# Reading an antibody interface with methyl-coenzyme M reductase I operon protein D

The target, from Methanothermobacter thermautotrophicus: MDVQIFPHRLLGADTTEKLLNRLEDISGVKRMVIHGQRLPPEDHPDRRIISVKGHEFELQVKTGRVLLEIEDEDTIADIKRVCEDLLPFGYDVTPGKYIRTQKTVTDEIKYGEDLDKVPEELIGLTDQNARLSERATIIKRKKEH

The starting antibody Fv: VH: QVQLQESGPGLVKPSETLSLTCTVSGFSISGNELHWVRQAPGKGLEWLGVIDDDDYTEYNTPFTSRLTISVDTSKNQFSLKLSSVTAADTAVYYCARFYQMAFDHWGQGTLVTVSS VL: EIVLTQSPDFQSVTPKEKVTITCRASQSVFMFLHWYQQKPDQSPKLLIKHAFIQHSGIPSRFSGSGSGTDFTLTINSLEAEDAATYYCQQSDDWLPTFGQGTKLEIK

Structure prediction before any mutation:
Amino acid sequence: MDVQIFPHRLLGADTTEKLLNRLEDISGVKRMVIHGQRLPPEDHPDRRIISVKGHEFELQVKTGRVLLEIEDEDTIADIKRVCEDLLPFGYDVTPGKYIRTQKTVTDEIKYGEDLDKVPEELIGLTDQNARLSERATIIKRKKEH
Amino acid sequence: QVQLQESGPGLVKPSETLSLTCTVSGFSISGNELHWVRQAPGKGLEWLGVIDDDDYTEYNTPFTSRLTISVDTSKNQFSLKLSSVTAADTAVYYCARFYQMAFDHWGQGTLVTVSS
Amino acid sequence: EIVLTQSPDFQSVTPKEKVTITCRASQSVFMFLHWYQQKPDQSPKLLIKHAFIQHSGIPSRFSGSGSGTDFTLTINSLEAEDAATYYCQQSDDWLPTFGQGTKLEIK
């Protein structure tokens, strides 16, 4: 199942980095997707490299919301604890279907024989609110096995 | 309840500085993103700039040399100064709150006329 | 800069009819496209946020649809109080931009 975290304001780079690292520590969180507002093209304090569990990402946006694929409803309590600690200005956490996990008939029609070559980021997005073409960063949870 | 109110002189002479204040209530300026938008008579809406809660500002390109947006958190106010005004700067000026990526609350607006 | 182009610029409409206003973006703005109503001598009022979500207190006759570059505001069964200018606005980019506006009059 999926969850949307929608902070009441845009998040800067420091808060985004802290939030993602804390969310990655939650065992029930499988996939994280960032949506946000595109940064100015010149040097901006929030256009920088962040580190999430040793992996580096260059932020291209101020984070507007975070979409999570989670194991089950029990994970939501852990997510809310993290948001309560890091987002004092307020947030909404809403369960729903934001990240699909399988290819659809539409994806087969669109890509045909090339379907296996299409980046996973472009496949399986069914939520109208989560259309991710150019401004989303998909952060996949690493398996320890 | 969230409210924004613009105030300032309604008449400004050409070449002088237009100065406006937005007073907010029902929320703290700290932790919020606040914007200025204007509308010339009979025309559309034109975004001017933003100040965020780290005092970082961004201005619309035509205004970068003339526009200053600032905040006074002790008074729960933010301000706009536009220098070297001409008749083209005659407009209704609005302040607005940016919340979950939309302008959810606007002030009532104040008309500023640039005239001799 | 992301340009938003509305259609039509002006429409005269009979009460209780369905009205459709379109907004086209010069590049994808996802669903970060919002609709505002502005009555004469009033400030803009948020109607629809994120393409299709009604803002609190907005009558159910107002709805939005679309994503990417093509968006629609629909007023189902127009009322006299809906005479206003309607604007779309995008927040996908750091530089917010507005459509040129669509003025609705009641016949």

The site includes the target's Phe6 to Leu10, met mainly by VH, and Gln37 to Pro41, met mainly by VL. His44, Lys62 and Arg135 offer further contacts.

Antibody residues are marked VH or VL, with sequential numbering along each chain; unmarked residues are the target's. None of these antibodies has been made or tested, so structures and outcomes alike are predictions. Each mutant is built on the best design so far.

## VH CDR3 and the surrounding loops

Do VH aspartate 52 to leucine, VH glutamine 100 to leucine, VL glutamine 27 to alanine and VL phenylalanine 30 to glutamine make a better or a worse binder? A far worse one, by prediction. VH Gln100 originally lies against Phe6 and His8, hydrogen bonding to their backbones and to the target's Asp92. Leucine's side chain cannot hydrogen bond, which may matter, but the mutant yields no reliable structure to check.

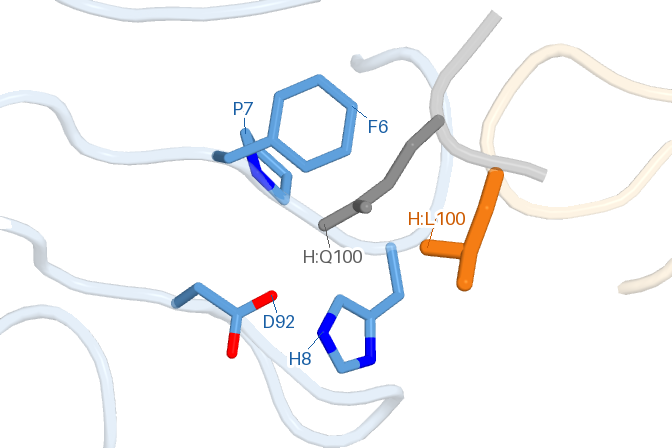
VH glutamine 100 to leucine near the target's Phe6, His8 and Asp92, with the old side chain gray, the new one orange and target residues blue. Dashes in these pictures mark polar contacts in a single prediction; a bond that most other predictions lack is treated as absent in the text.

Do VH glutamate 58 to alanine, VH glutamine 100 to methionine, VL phenylalanine 30 to aspartate and VL aspartate 92 to alanine undermine the starting design? No, predicted binding keeps pace. VH Met100 loses glutamine's side-chain hydrogen bonds but preserves its packing and the backbone bond to His8. VH Ala58 releases Pro40, and VL Ala92 releases Arg135. VL Asp30 may compensate by hydrogen bonding to His35 and pairing with Arg65.

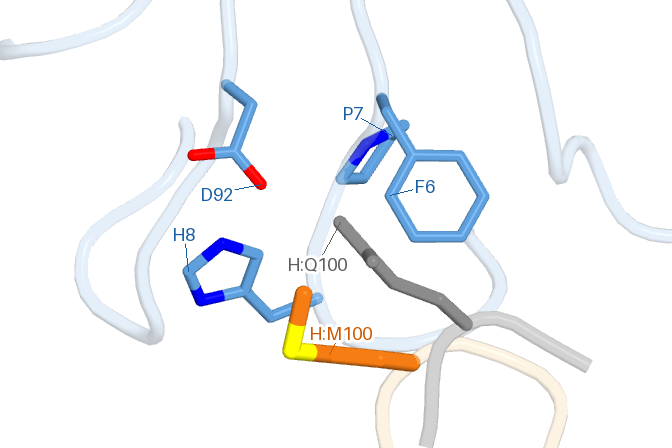
VH glutamine 100 to methionine beside the target's Phe6, His8 and Asp92.

Do VH asparagine 32 to tyrosine and VH aspartate 54 to arginine compromise recognition? No, modelled recognition is about the same. Both longer side chains find partners: VH Tyr32 rests against Phe89, and VH Arg54 forms a salt bridge with Asp46. However, VH Asp53 loses its bridge to Arg9, perhaps cancelling the gains.

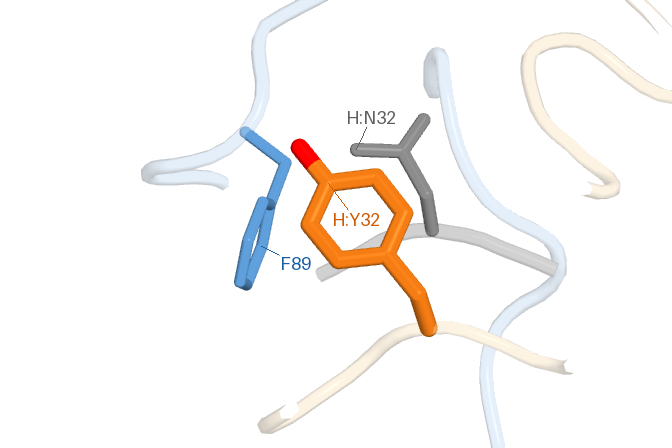
VH asparagine 32 to tyrosine beside the target's Phe89.

Do VH phenylalanine 98 to leucine, VH glutamine 100 to threonine, VL phenylalanine 52 to serine and VL tryptophan 94 to threonine make a weaker binder? Yes, a far weaker one is predicted, and its placement is uncertain. In the starting design, VH Phe98 meets Leu10 and VL Trp94 spreads across Leu39, Pro40 and Pro41. Threonine probably replaces neither that broad tryptophan ring nor the reach of VH Gln100, though no single replacement can be blamed.

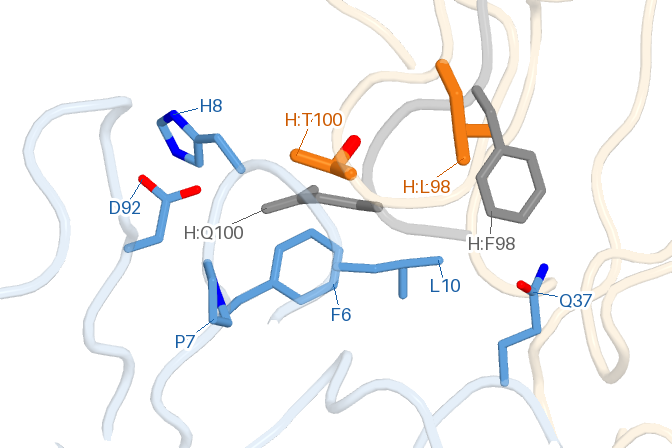
VH glutamine 100 to threonine and VH phenylalanine 98 to leucine near the target's Phe6, His8 and Leu10.

What follows from VH aspartate 55 to arginine, VH phenylalanine 98 to leucine, VH tyrosine 99 to isoleucine and VL methionine 31 to isoleucine? Essentially unaltered predicted binding. VH Ile99 stays against His8 without tyrosine's hydrogen bond, and VH Leu98 only grazes Leu10. VL Ile31 settles against Arg65, possibly offsetting these losses, while VH Arg55 finds no lasting partner.

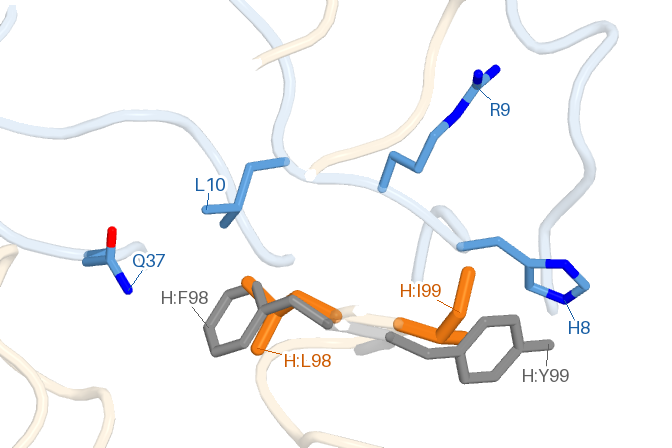
VH tyrosine 99 to isoleucine and VH phenylalanine 98 to leucine near the target's His8 and Leu10.

## The VL loops near Arg38 and Arg135

With VL phenylalanine 30 to leucine and VL aspartate 92 to alanine, does the antibody bind less or more avidly? Less avidly, the prediction says. VL Leu30 gains contact with Arg135, but VL Ala92 cannot keep aspartate's salt bridge to it. VL Asp93 also loses a backbone hydrogen bond to Gln37, and VH Asp54 approaches the similarly charged Asp46. Any of these changes could contribute.

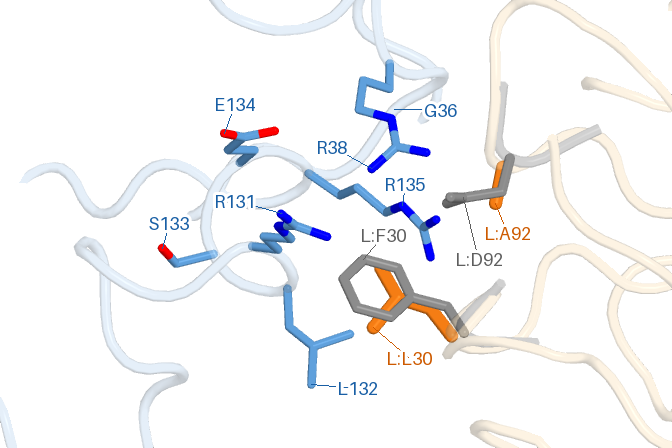
VL aspartate 92 to alanine and VL phenylalanine 30 to leucine near the target's Arg38 and Arg135.

Pair VL aspartate 92 to alanine with VH tyrosine 99 to isoleucine instead: is the binder better or worse? Better, as computed, and both replacements carry forward. VL Ala92 keeps the backbone bond to Arg38, VH Ile99 still meets His8, and VL Phe32 now lies against Gly36. The Arg135 salt bridge and tyrosine's hydrogen bond thus appear dispensable, although the contacts do not fully explain the gain.

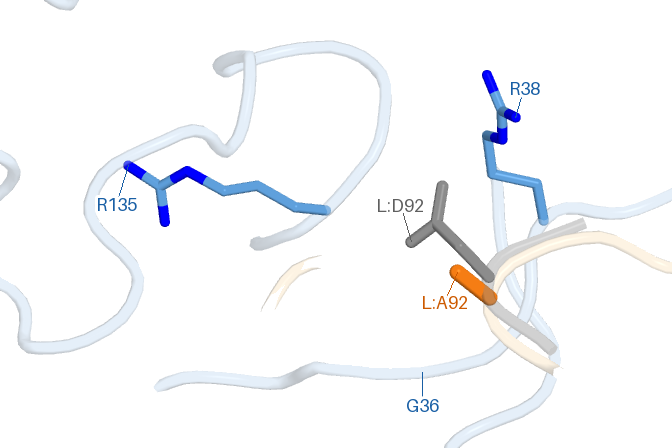
VL aspartate 92 to alanine with the target's Gly36, Arg38 and Arg135.

Do VH phenylalanine 98 to leucine and VL phenylalanine 30 to leucine undermine what this new design does well? Yes, predicted binding falls. In the best design so far, VL Phe30 covers Asp127, Asn129 and Ala130; leucine trades Asn129 for His35. VH Leu98 draws back from Leu10. Once again VL Asp93 loses its Gln37 bond and VH Asp54 nears Asp46, so the cost may lie partly beyond the replaced residues.

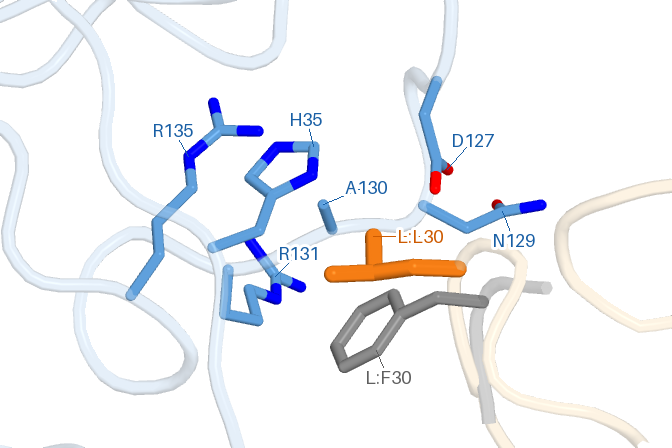
VL phenylalanine 30 to leucine among the target's His35, Asp127, Asn129 and Ala130.

## Around His44, Asp46 and Lys62

Is recognition compromised by VH glycine 31 to valine, VH tyrosine 56 to serine, VH glutamine 100 to methionine and VL glutamine 27 to aspartate? No, it is predicted to hold roughly steady. Small VH Ser56 gives up the ring's contacts with His44 and Pro45, while VH Val31 reaches Phe89. VL Asp27 takes over the Arg38 salt bridge from VL Asp93. VH Met100 again fits against Phe6 and His8, suggesting that a long, unbranched side chain suits this position.

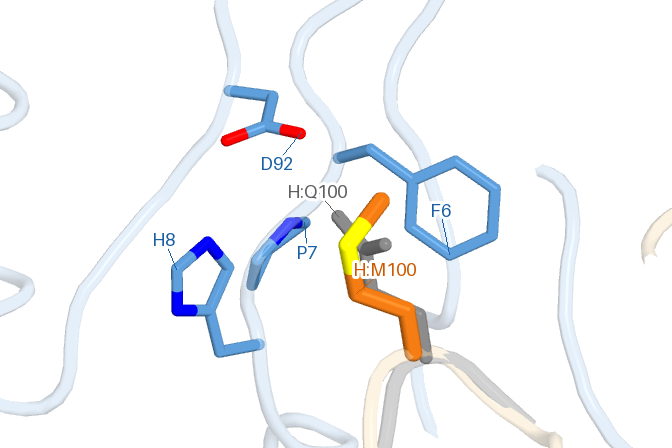
VH glutamine 100 to methionine with the target's Phe6, Pro7, His8 and Asp92.

Do VH glutamate 33 to aspartate and VH phenylalanine 98 to leucine weaken the binder? No, computed binding hardly changes. VH Glu33 only brushes Leu10 and Lys62 in this background, so shortening it may cost little. VH Leu98 again loosens the Leu10 contact, which suggests that the aromatic ring is optional.

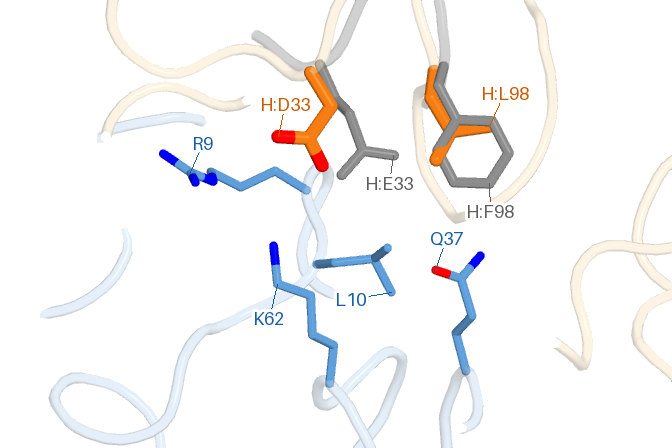
VH phenylalanine 98 to leucine and VH glutamate 33 to aspartate near the target's Arg9, Leu10 and Lys62.

What is the consequence of VH aspartate 54 to arginine, VL phenylalanine 30 to leucine and VL isoleucine 53 to threonine? Enhanced predicted binding, and all three are kept. VH Arg54 bridges to Asp46, despite lying near positive Lys62. VL Leu30 meets His35 in place of Asp127, Asn129 and Ala130, while VL position 53 still makes no steady contact. Charge pairing is a tempting explanation, but the same bridge appears in an earlier mutant with no net gain, so the credit stays with the combination.

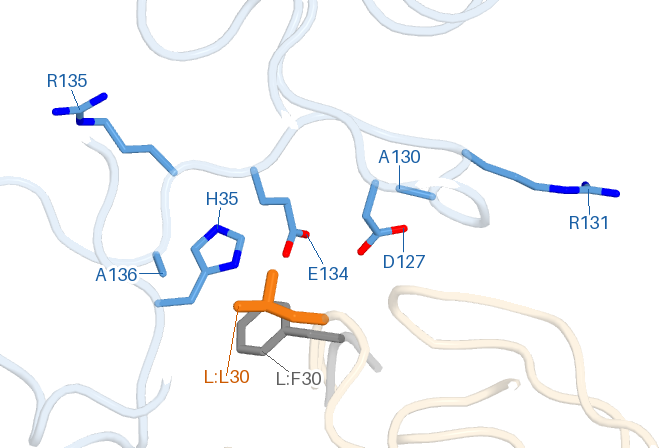
VL phenylalanine 30 to leucine near the target's His35, Asp127 and Ala130.

## Around Arg9, Phe89 and Gln37

Does a mutant with VH glycine 31 to aspartate, VH phenylalanine 98 to leucine and VL glutamine 54 to leucine bind less or more avidly? About equally, by prediction. VH position 31 exchanges a backbone hydrogen bond to Arg9 for contact with Phe89. VH Leu98 only skims Leu10, and VL position 54 remains without a partner. New contacts elsewhere, including VL Ser28 with Ser133, may balance the losses.

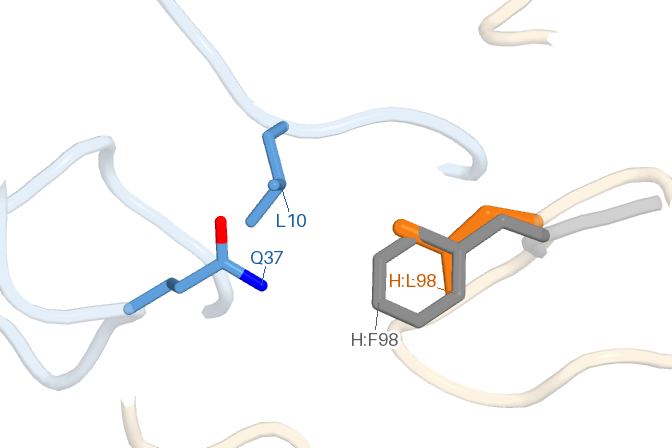
VH phenylalanine 98 to leucine beside the target's Leu10 and Gln37.

Do VH glycine 31 to aspartate, VH asparagine 32 to tyrosine, VH phenylalanine 98 to leucine and VL proline 96 to leucine give a better or a worse binder? A slightly better one is predicted, and all four carry forward. VH Asp31 retains the backbone bond to Arg9. VH Tyr32 hydrogen bonds to the backbone of Phe89, whereas asparagine merely brushes Arg9, and VL Leu96 just reaches Gln37. These last two replacements are absent from the previous mutant and may supply the small edge, but neither is tested alone.

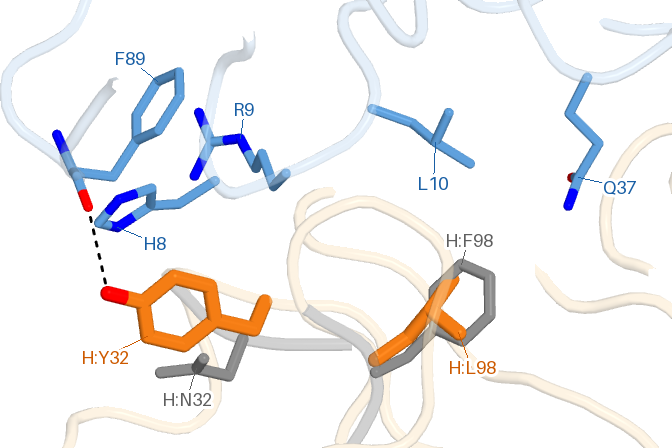
VH phenylalanine 98 to leucine and VH asparagine 32 to tyrosine near the target's Arg9, Leu10 and Phe89.

Do VH aspartate 53 to tryptophan and VL leucine 96 to histidine undermine that design? No, modelled binding keeps level, though neither is retained. VH Trp53 gives up the Arg9 salt bridge but lies across Arg9 and Gly12, so surface contact may stand in for charge. VL His96 adds a hydrogen bond to Gln37, while VL Trp94 loses Pro41.

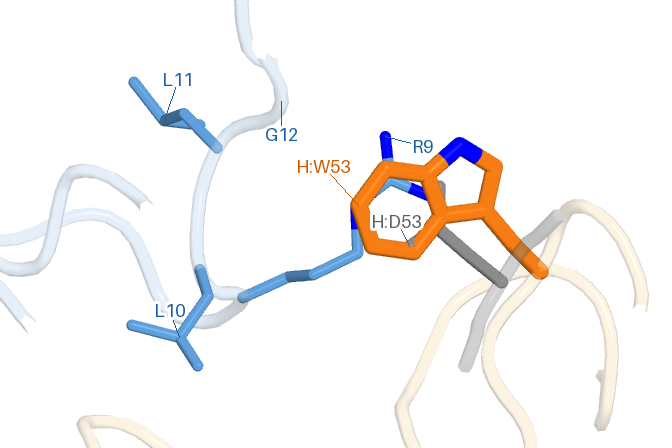
VH aspartate 53 to tryptophan beside the target's Arg9 and Gly12.

## The whole interface

The best design overall carries Asp31, Tyr32, Arg54, Leu98 and Ile99 in VH, and Leu30, Thr53, Ala92 and Leu96 in VL. It is predicted to bind far better than the start, with a confidently modelled interface.

Its sequence: VH: QVQLQESGPGLVKPSETLSLTCTVSGFSISDYELHWVRQAPGKGLEWLGVIDDRDYTEYNTPFTSRLTISVDTSKNQFSLKLSSVTAADTAVYYCARLIQMAFDHWGQGTLVTVSS VL: EIVLTQSPDFQSVTPKEKVTITCRASQSVLMFLHWYQQKPDQSPKLLIKHAFTQHSGIPSRFSGSGSGTDFTLTINSLEAEDAATYYCQQSADWLLTFGQGTKLEIK

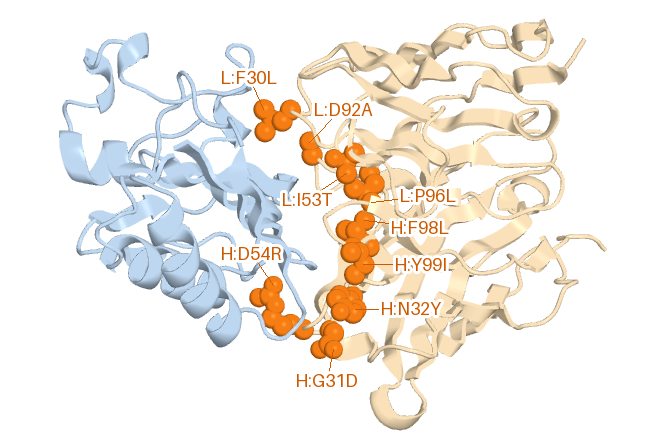
The final complex, with the target pale blue, the antibody pale orange and side chains that differ from the start as orange spheres.

What, then, does this target want? The predictions favor a long, unbranched glutamine or methionine at VH position 100, against Phe6 and His8, and the broad ring of VL Trp94 over Leu39 to Pro41. Backbone hydrogen bonds join VH position 100 to His8, and VL positions 92 and 94 to Arg38.

Around this core, they favor complementary charges: VH acids facing Arg9 and Lys62, VH Arg54 facing Asp46, and a VL acid facing Arg38. Nonpolar VH Ile99, small VL Ala92 and far-reaching VH Tyr32 belong to favorable combinations, while leucine at VH position 98 or VL position 30 appears in both gains and losses.

The predictions argue against bringing VH Asp54 close to Asp46. Above all, they disfavor the combinations that put branched leucine or threonine at VH position 100 or strip away VL Trp94, although the cost of each replacement alone remains unknown.